# Side-chain choices in a minibinder against a SpoIIAA-like protein

The target was a SpoIIAA-like protein from Ohtaekwangia. Its site spanned helices, strands and loops, mixing hydrophobic side chains with polar groups and exposed backbone.

Target sequence: MQVYFEADFFIIKYSEANHVVVNKWTTTPTSDEFREAMEVLLRAMIDFKASKVISDTTCMGALLLEDQEWAASDWYMRAIEVGFSYNAIIISSDLFSEMSVQGTLDSVADSVTVNRYFSSMEDAMVWISKF

The starting minibinder, 80 residues long: MSSSRGGYSDEEVDEVYESVVEIARKAAEKFKEENPDLEEEVEAIFARFLPGVEAAREEKSAMGAQFLLFQFLLELKELR

Every structure and every effect on binding came from computation, not measurement. Each candidate was built on the best design so far, the incumbent, and its substitutions were kept only if the calculation favored it. At the start, the binder's third helix supplied most of the interface.

## 1. S61W and L74M

The calculation disfavored S61W with L74M. Binder Ser61, in the loop before helix 3, had hydrogen-bonded to the backbone of target Ala72, while binder Leu74 in that helix had rested against target Gly61, Ala62 and Leu95. The candidate could not be placed reliably, so crowding by tryptophan was only a possibility.

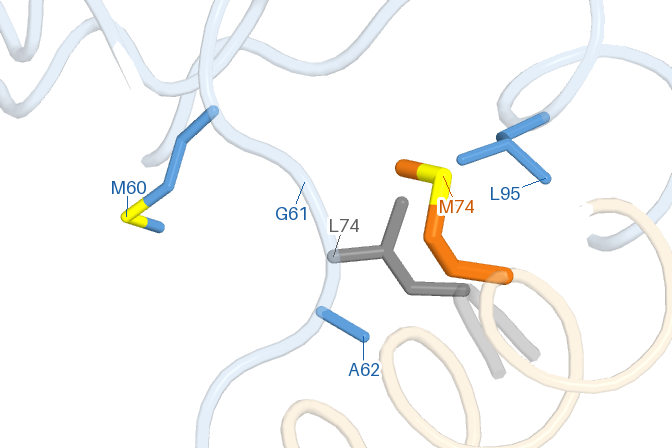
L74M near target Gly61, Ala62 and Leu95, with the old side chain gray, the new one orange and target residues blue. Here and below, any dashes link polar atoms that lie close in one sampled model; only those that persist from model to model count as bonds in the text.

## 2. G52R and F67Y

G52R with F67Y gave a predicted loss. Binder Gly52 in helix 2 had only grazed target Glu69, whereas binder Phe67 in helix 3 had lain against target Gln68 and Ala71. Burying a tyrosine hydroxyl can be costly, but without a trustworthy pose neither substitution could be blamed.

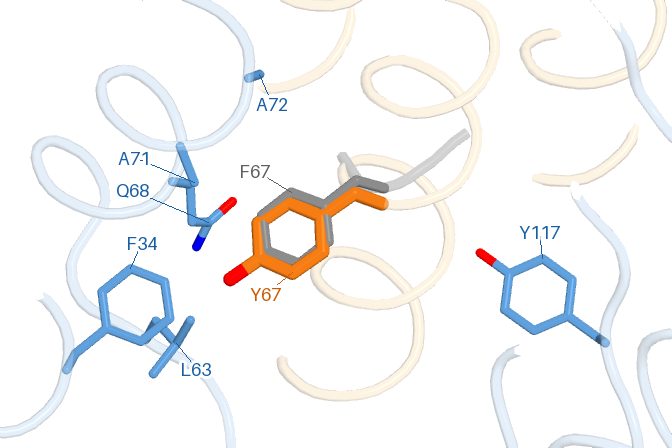
F67Y among target Leu63, Gln68, Ala71 and Ala72.

## 3. R5G and E75D

Combining R5G and E75D was predicted to be damaging. Binder Arg5, in the N-terminal loop, had made only marginal contact. Binder Glu75 in helix 3 had touched target Ala62 and hydrogen-bonded to target Gln68, which a shorter aspartate might not reach. The candidate's placement was too uncertain to check this.

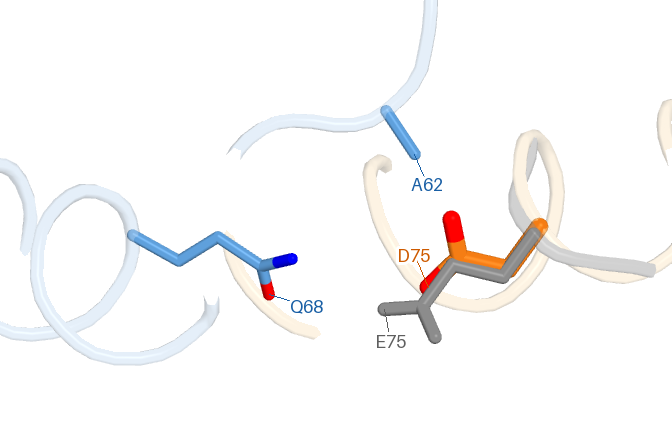
E75D beside target Ala62 and Gln68, with the variant laid onto the earlier design's pose.

## 4. M1S and R80Q

M1S with R80Q gave a predicted gain, and both entered the incumbent. Neither end of the binder held a steady target contact before or after. Binder Arg48 newly met target Leu65, but the contacts did not explain how the terminal changes helped.

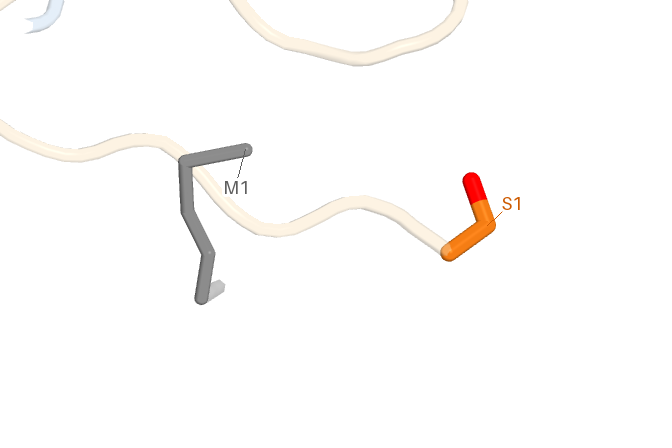
M1S, with the old binder laid onto the new pose and no target residue close enough to draw.

## 5. Y8F and K30R

With Y8F and K30R the modelled interface improved, and both were carried forward. In the binder's N-terminal loop, Phe8 kept tyrosine's contact with target Ala109 but not with Asp110. In helix 1, binder Lys30 had scarcely reached target Glu98, whereas Arg30 formed a salt bridge with it. Arginine's longer reach may have helped, although it was not tested alone.

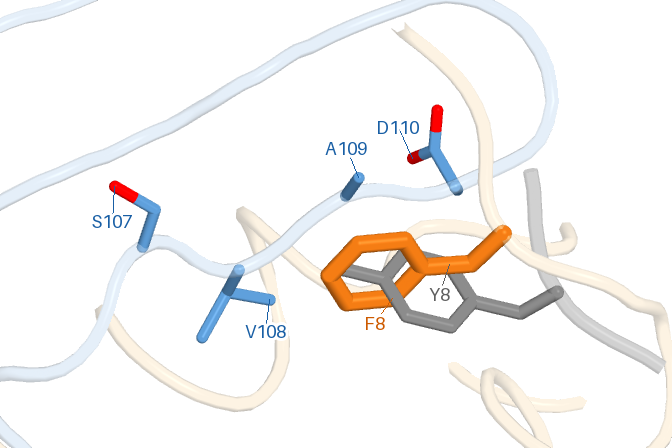
Y8F near target Val108, Ala109 and Asp110.

## 6. Q71F and K77L

Q71F with K77L, both in helix 3, produced a large predicted loss. Binder Gln71 had hydrogen-bonded to target Gln68 and the backbone of target Leu63, and binder Lys77 had formed a salt bridge with target Asp94. The replacements still touched those residues but could make none of those bonds. Hydrophobic contact was probably a poor exchange at one or both positions.

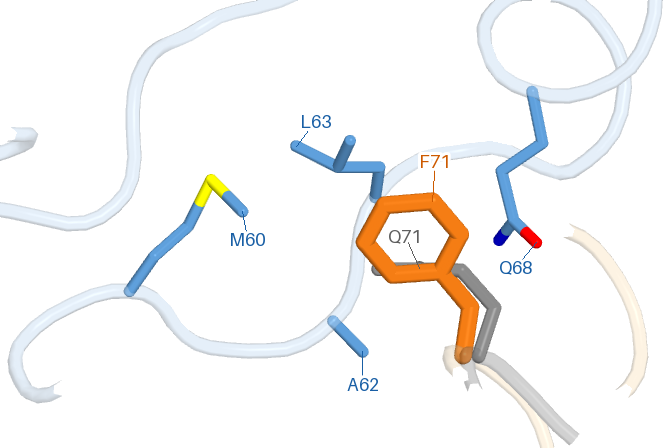
Q71F among target Met60, Leu63 and Gln68.

## 7. A27D

A27D, in helix 1, was disfavored by the calculation. Alanine had only brushed target Gln102. Aspartate hydrogen-bonded to it but brought a negative charge close to target Glu98, and binder Gln66 lost contact with target Val108. Repulsion plausibly outweighed the new bond.

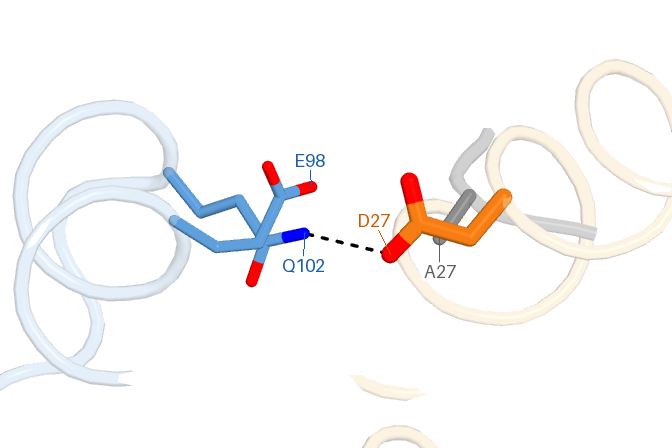
A27D beside target Glu98 and Gln102.

## 8. A62E and E78I

The modelled interface deteriorated with A62E and E78I, at opposite ends of helix 3. The backbone of binder Ala62 had hydrogen-bonded to target Asp110, whereas Glu62 set a like charge beside it. Binder Ile78 stayed against target Gly61 and Ala62 but lacked glutamate's bond to the latter's backbone. Either change could have been responsible.

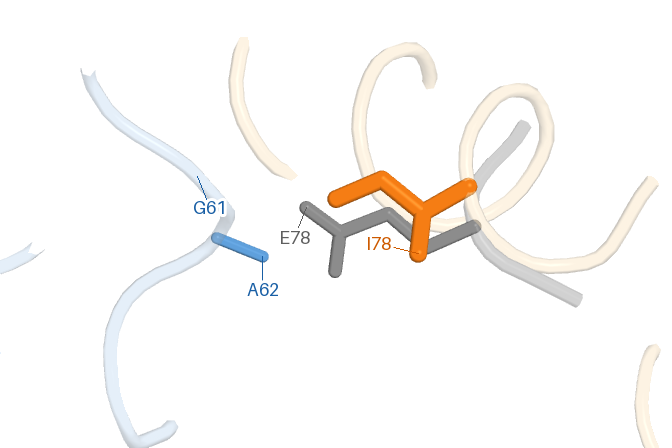
E78I beside target Gly61 and Ala62.

## 9. S61F and L74V

S61F with L74V was strongly disfavored by the calculation. Binder Phe61 touched target Met77, giving up serine's contact with target Tyr76 and its bond to the target Ala72 backbone. Binder Val74 still met target Gly61 and Ala62, as leucine had. The more visible disruption was at position 61, though the pairing left the cause open.

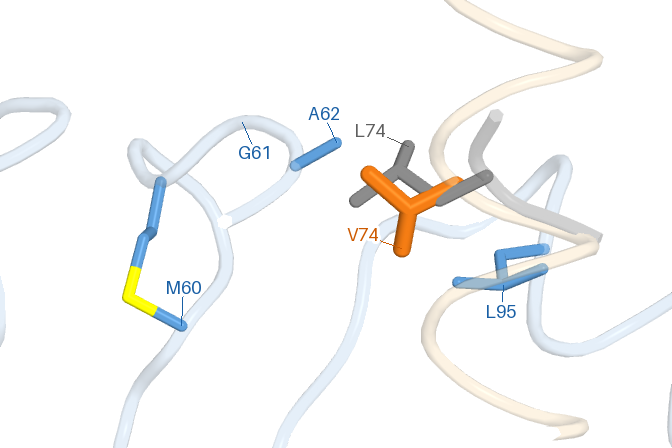
L74V near target Gly61, Ala62 and Leu95.

## 10. E59F and F70P

Together, E59F and F70P were predicted to be severely damaging. Binder position 59, in helix 2, remained against target Ser73. Binder Phe70 had nestled among target Ile91, Leu95 and Tyr117, whereas proline met target Met99 and Tyr117. Proline lacks both an aromatic surface and a backbone NH, so it may have harmed the packing and helix 3 itself.

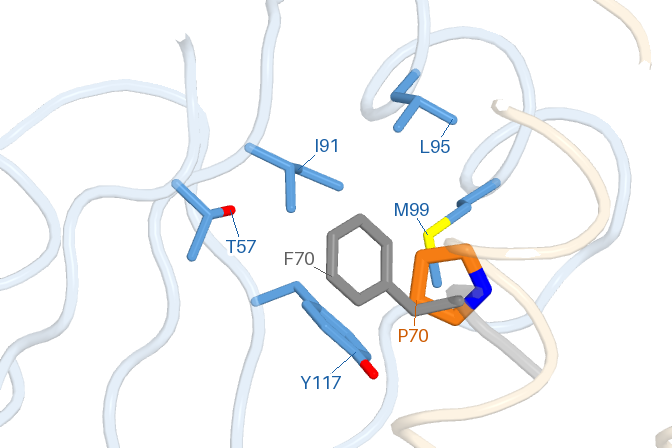
F70P among target Ile91, Leu95, Met99 and Tyr117.

## 11. F8M and F70H

A predicted loss followed F8M with F70H. Binder Met8 lost phenylalanine's contact with target Ala109 and found no steady replacement. Binder His70 retained target Ile91 and Tyr117 and exchanged Leu95 for Thr57. A smaller, more polar ring may have suited this hydrophobic patch less well, but its effect was not isolated.

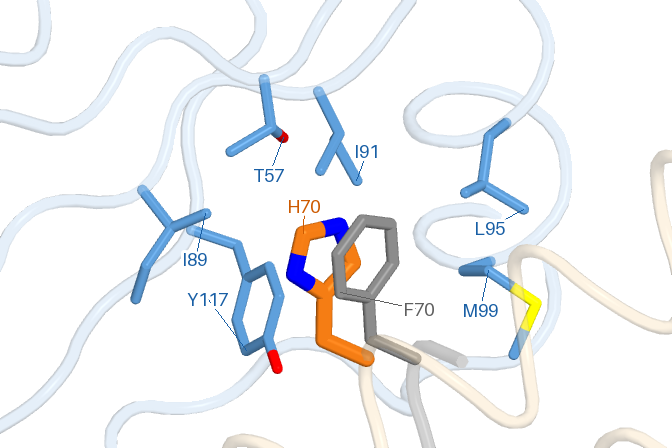
F70H among target Thr57, Ile91, Leu95 and Tyr117.

## 12. F8D and E75D

F8D with E75D was disfavored by the calculation. Binder Asp8 no longer reached target Ala109. Binder Asp75 only skimmed target Ala62 and Gln68, without glutamate's hydrogen bond to Gln68. Since the charge at position 75 was unchanged, that bond appeared to depend on length.

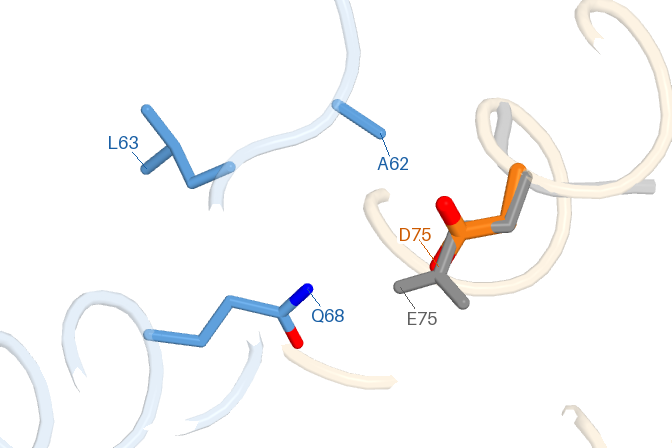
E75D near target Ala62, Leu63 and Gln68.

## 13. Q66E

Q66E, in helix 3, produced a large predicted gain and joined the incumbent. Binder Gln66 had touched target Val108 and Tyr117 and hydrogen-bonded to target Asn115 and the Thr104 backbone. Glutamate kept Val108 and the Asn115 bond, left Thor104 and Tyr117, and settled against target Thr113 and Asn115.

Binder Phe8, Ser61 and Met63 also gained target Val112, Met77 and Ile80, respectively, while some other contacts lapsed. No salt bridge appeared, so the benefit may have come from a carboxylate, a strong hydrogen-bond acceptor, seating this region differently.

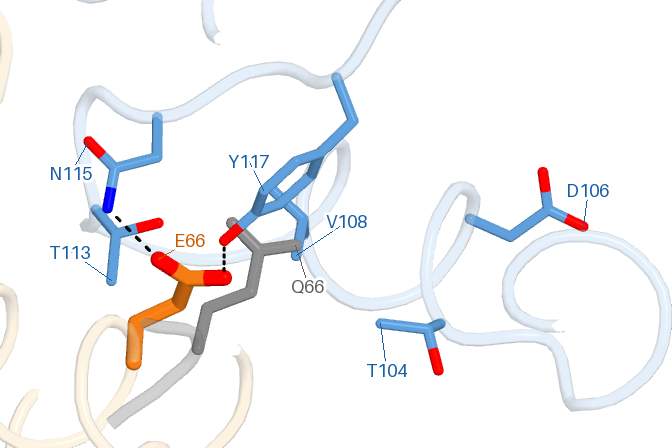
Q66E among target Thr104, Val108, Thr113 and Asn115.

## 14. S3L and M63V

With S3L and M63V the modelled interface deteriorated sharply. Binder position 3, in the N-terminal loop, had no lasting contact in either form. Binder Met63 in helix 3 had reached target Tyr76, Ile80, Phe84 and Val114. Valine kept Tyr76 but otherwise met target Thr113 and Asn115, and the binder shifted on the target.

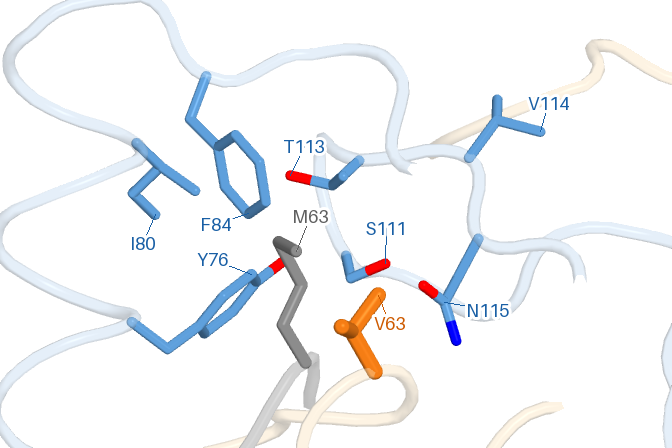
M63V near target Tyr76, Ile80, Phe84 and Val114.

## 15. M63V

M63V alone was predicted to be damaging. Valine again lost target Ile80, Phe84 and Val114, the pose moved, and binder Phe67 parted from target Tyr76. This suggested that a short, branched side chain could not fill the hydrophobic cluster as flexible methionine had. The contacts did not explain the larger loss when S3L was included.

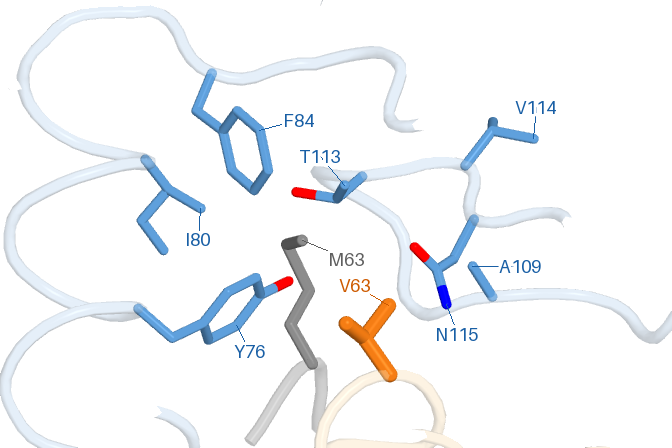
M63V with target Tyr76, Ile80, Phe84, Thr113 and Asn115.

## 16. A55R and K77H

A55R with K77H was predicted to be advantageous, and both were kept. Binder Arg55 in helix 2 lightly touched target Ser73, where alanine had made no steady contact. Binder Lys77 had by then been touching target Asp94 without a salt bridge. Histidine kept that contact, added target Leu95 and hydrogen-bonded to target Glu98.

Elsewhere, binder Arg30 gained a bond to the target Gln102 backbone, while binder Glu66 lost its bond to the target Asn115 side chain. Histidine's ability to both pack and bond may have suited this mixed surface, but it could not be credited alone.

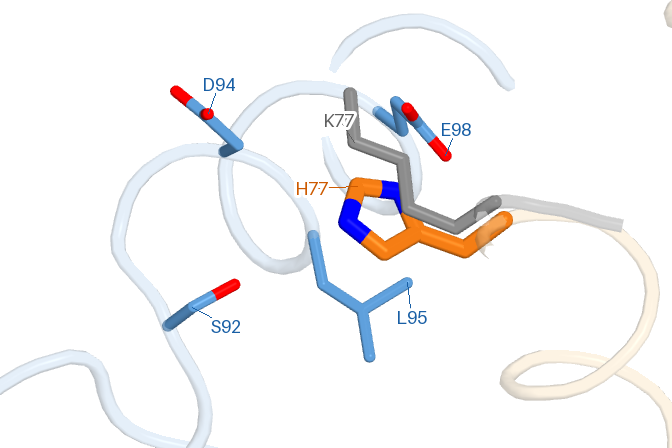
K77H beside target Asp94, Leu95 and Glu98.

## 17. S61N

The calculation disfavored S61N. Like serine, asparagine bonded to the target Ala72 backbone and touched target Met77, so local contacts did not explain the result. Nearby, binder Glu59 lost its hydrogen bond to target Ser73. Extra bulk may have disturbed the binder loop, which would also fit the tryptophan and phenylalanine candidates.

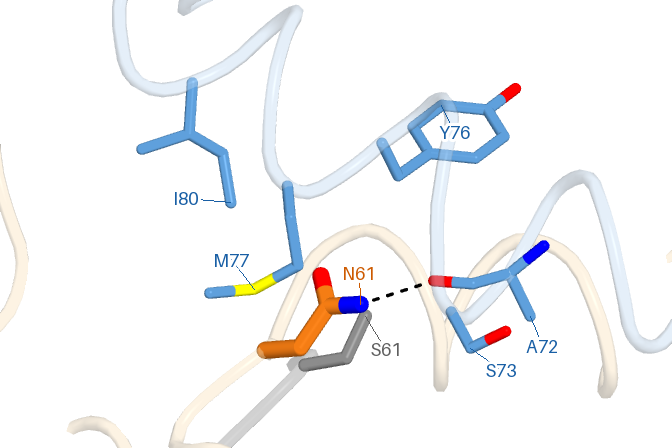
S61N near target Ala72, Ser73 and Met77.

## 18. E66R

E66R led to a predicted loss. In the incumbent, binder Glu66 had touched target Thr113 and hydrogen-bonded to the backbone of target Val114 and Asn115. Arginine still touched Asn115 but bonded to the target Val108 backbone instead. Its side chain donates hydrogen bonds, so it probably could not replace an acceptor here.

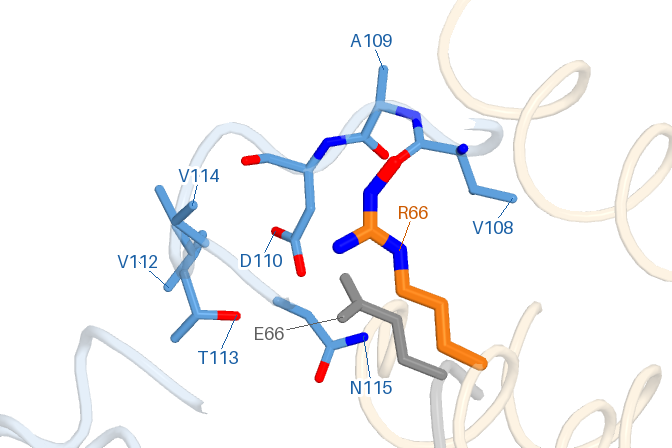
E66R among target Val108, Thr113, Val114 and Asn115.

## What the predictions favored

The best design overall was candidate 16, a large predicted gain over the start. It carried M1S, Y8F, K30R, A55R, Q66E, K77H and R80Q, and its interface was modelled with confidence.

Final sequence: SSSSRGGFSDEEVDEVYESVVEIARKAAERFKEENPDLEEEVEAIFARFLPGVERAREEKSAMGAEFLLFQFLLELHELQ

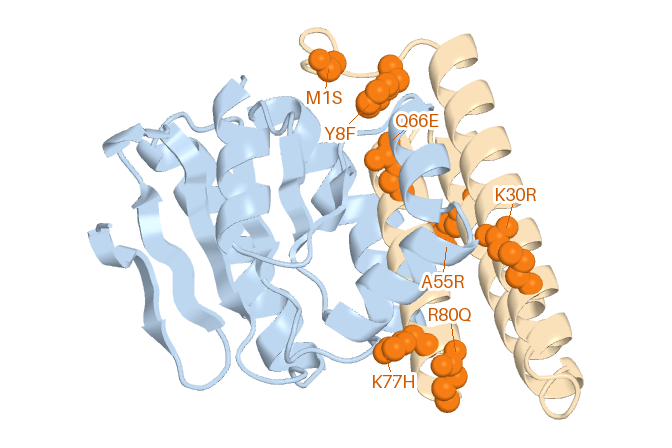
The final complex, with the target pale blue, the binder pale orange and side chains that differ from the start as orange spheres.

Binder helix 3 carried the interface. For its hydrophobic contacts, the predictions favored a long, flexible Met63 against target Tyr76, Ile80, Phe84 and Val114. They also retained binder Phe67 against target Leu63 and Ala71, binder Phe70 against target Ile89, Ile91 and Tyr117, and binder Leu74 over target Gly61 and Ala62.

Around these, they favored polar side chains able to bond to exposed target backbone: a small Ser61, an accepting Glu66, and Gln71, Glu78 and Arg30 on the binder. Binder Glu75 had the length to reach target Gln68, and binder His77 combined packing with a bond to target Glu98. The evidence was cleanest at binder positions 61, 63 and 66, since the other preferences came from paired substitutions.

The predictions argued against bulk at binder position 61, a short branched residue at 63, arginine at 66 and an acid at 27 near target Glu98. Less directly, they discouraged an acid beside target Asp110, shortening binder Glu75, giving up phenylalanine at binder positions 8 or 70, and trading well-placed hydrogen bonds for hydrophobic contact.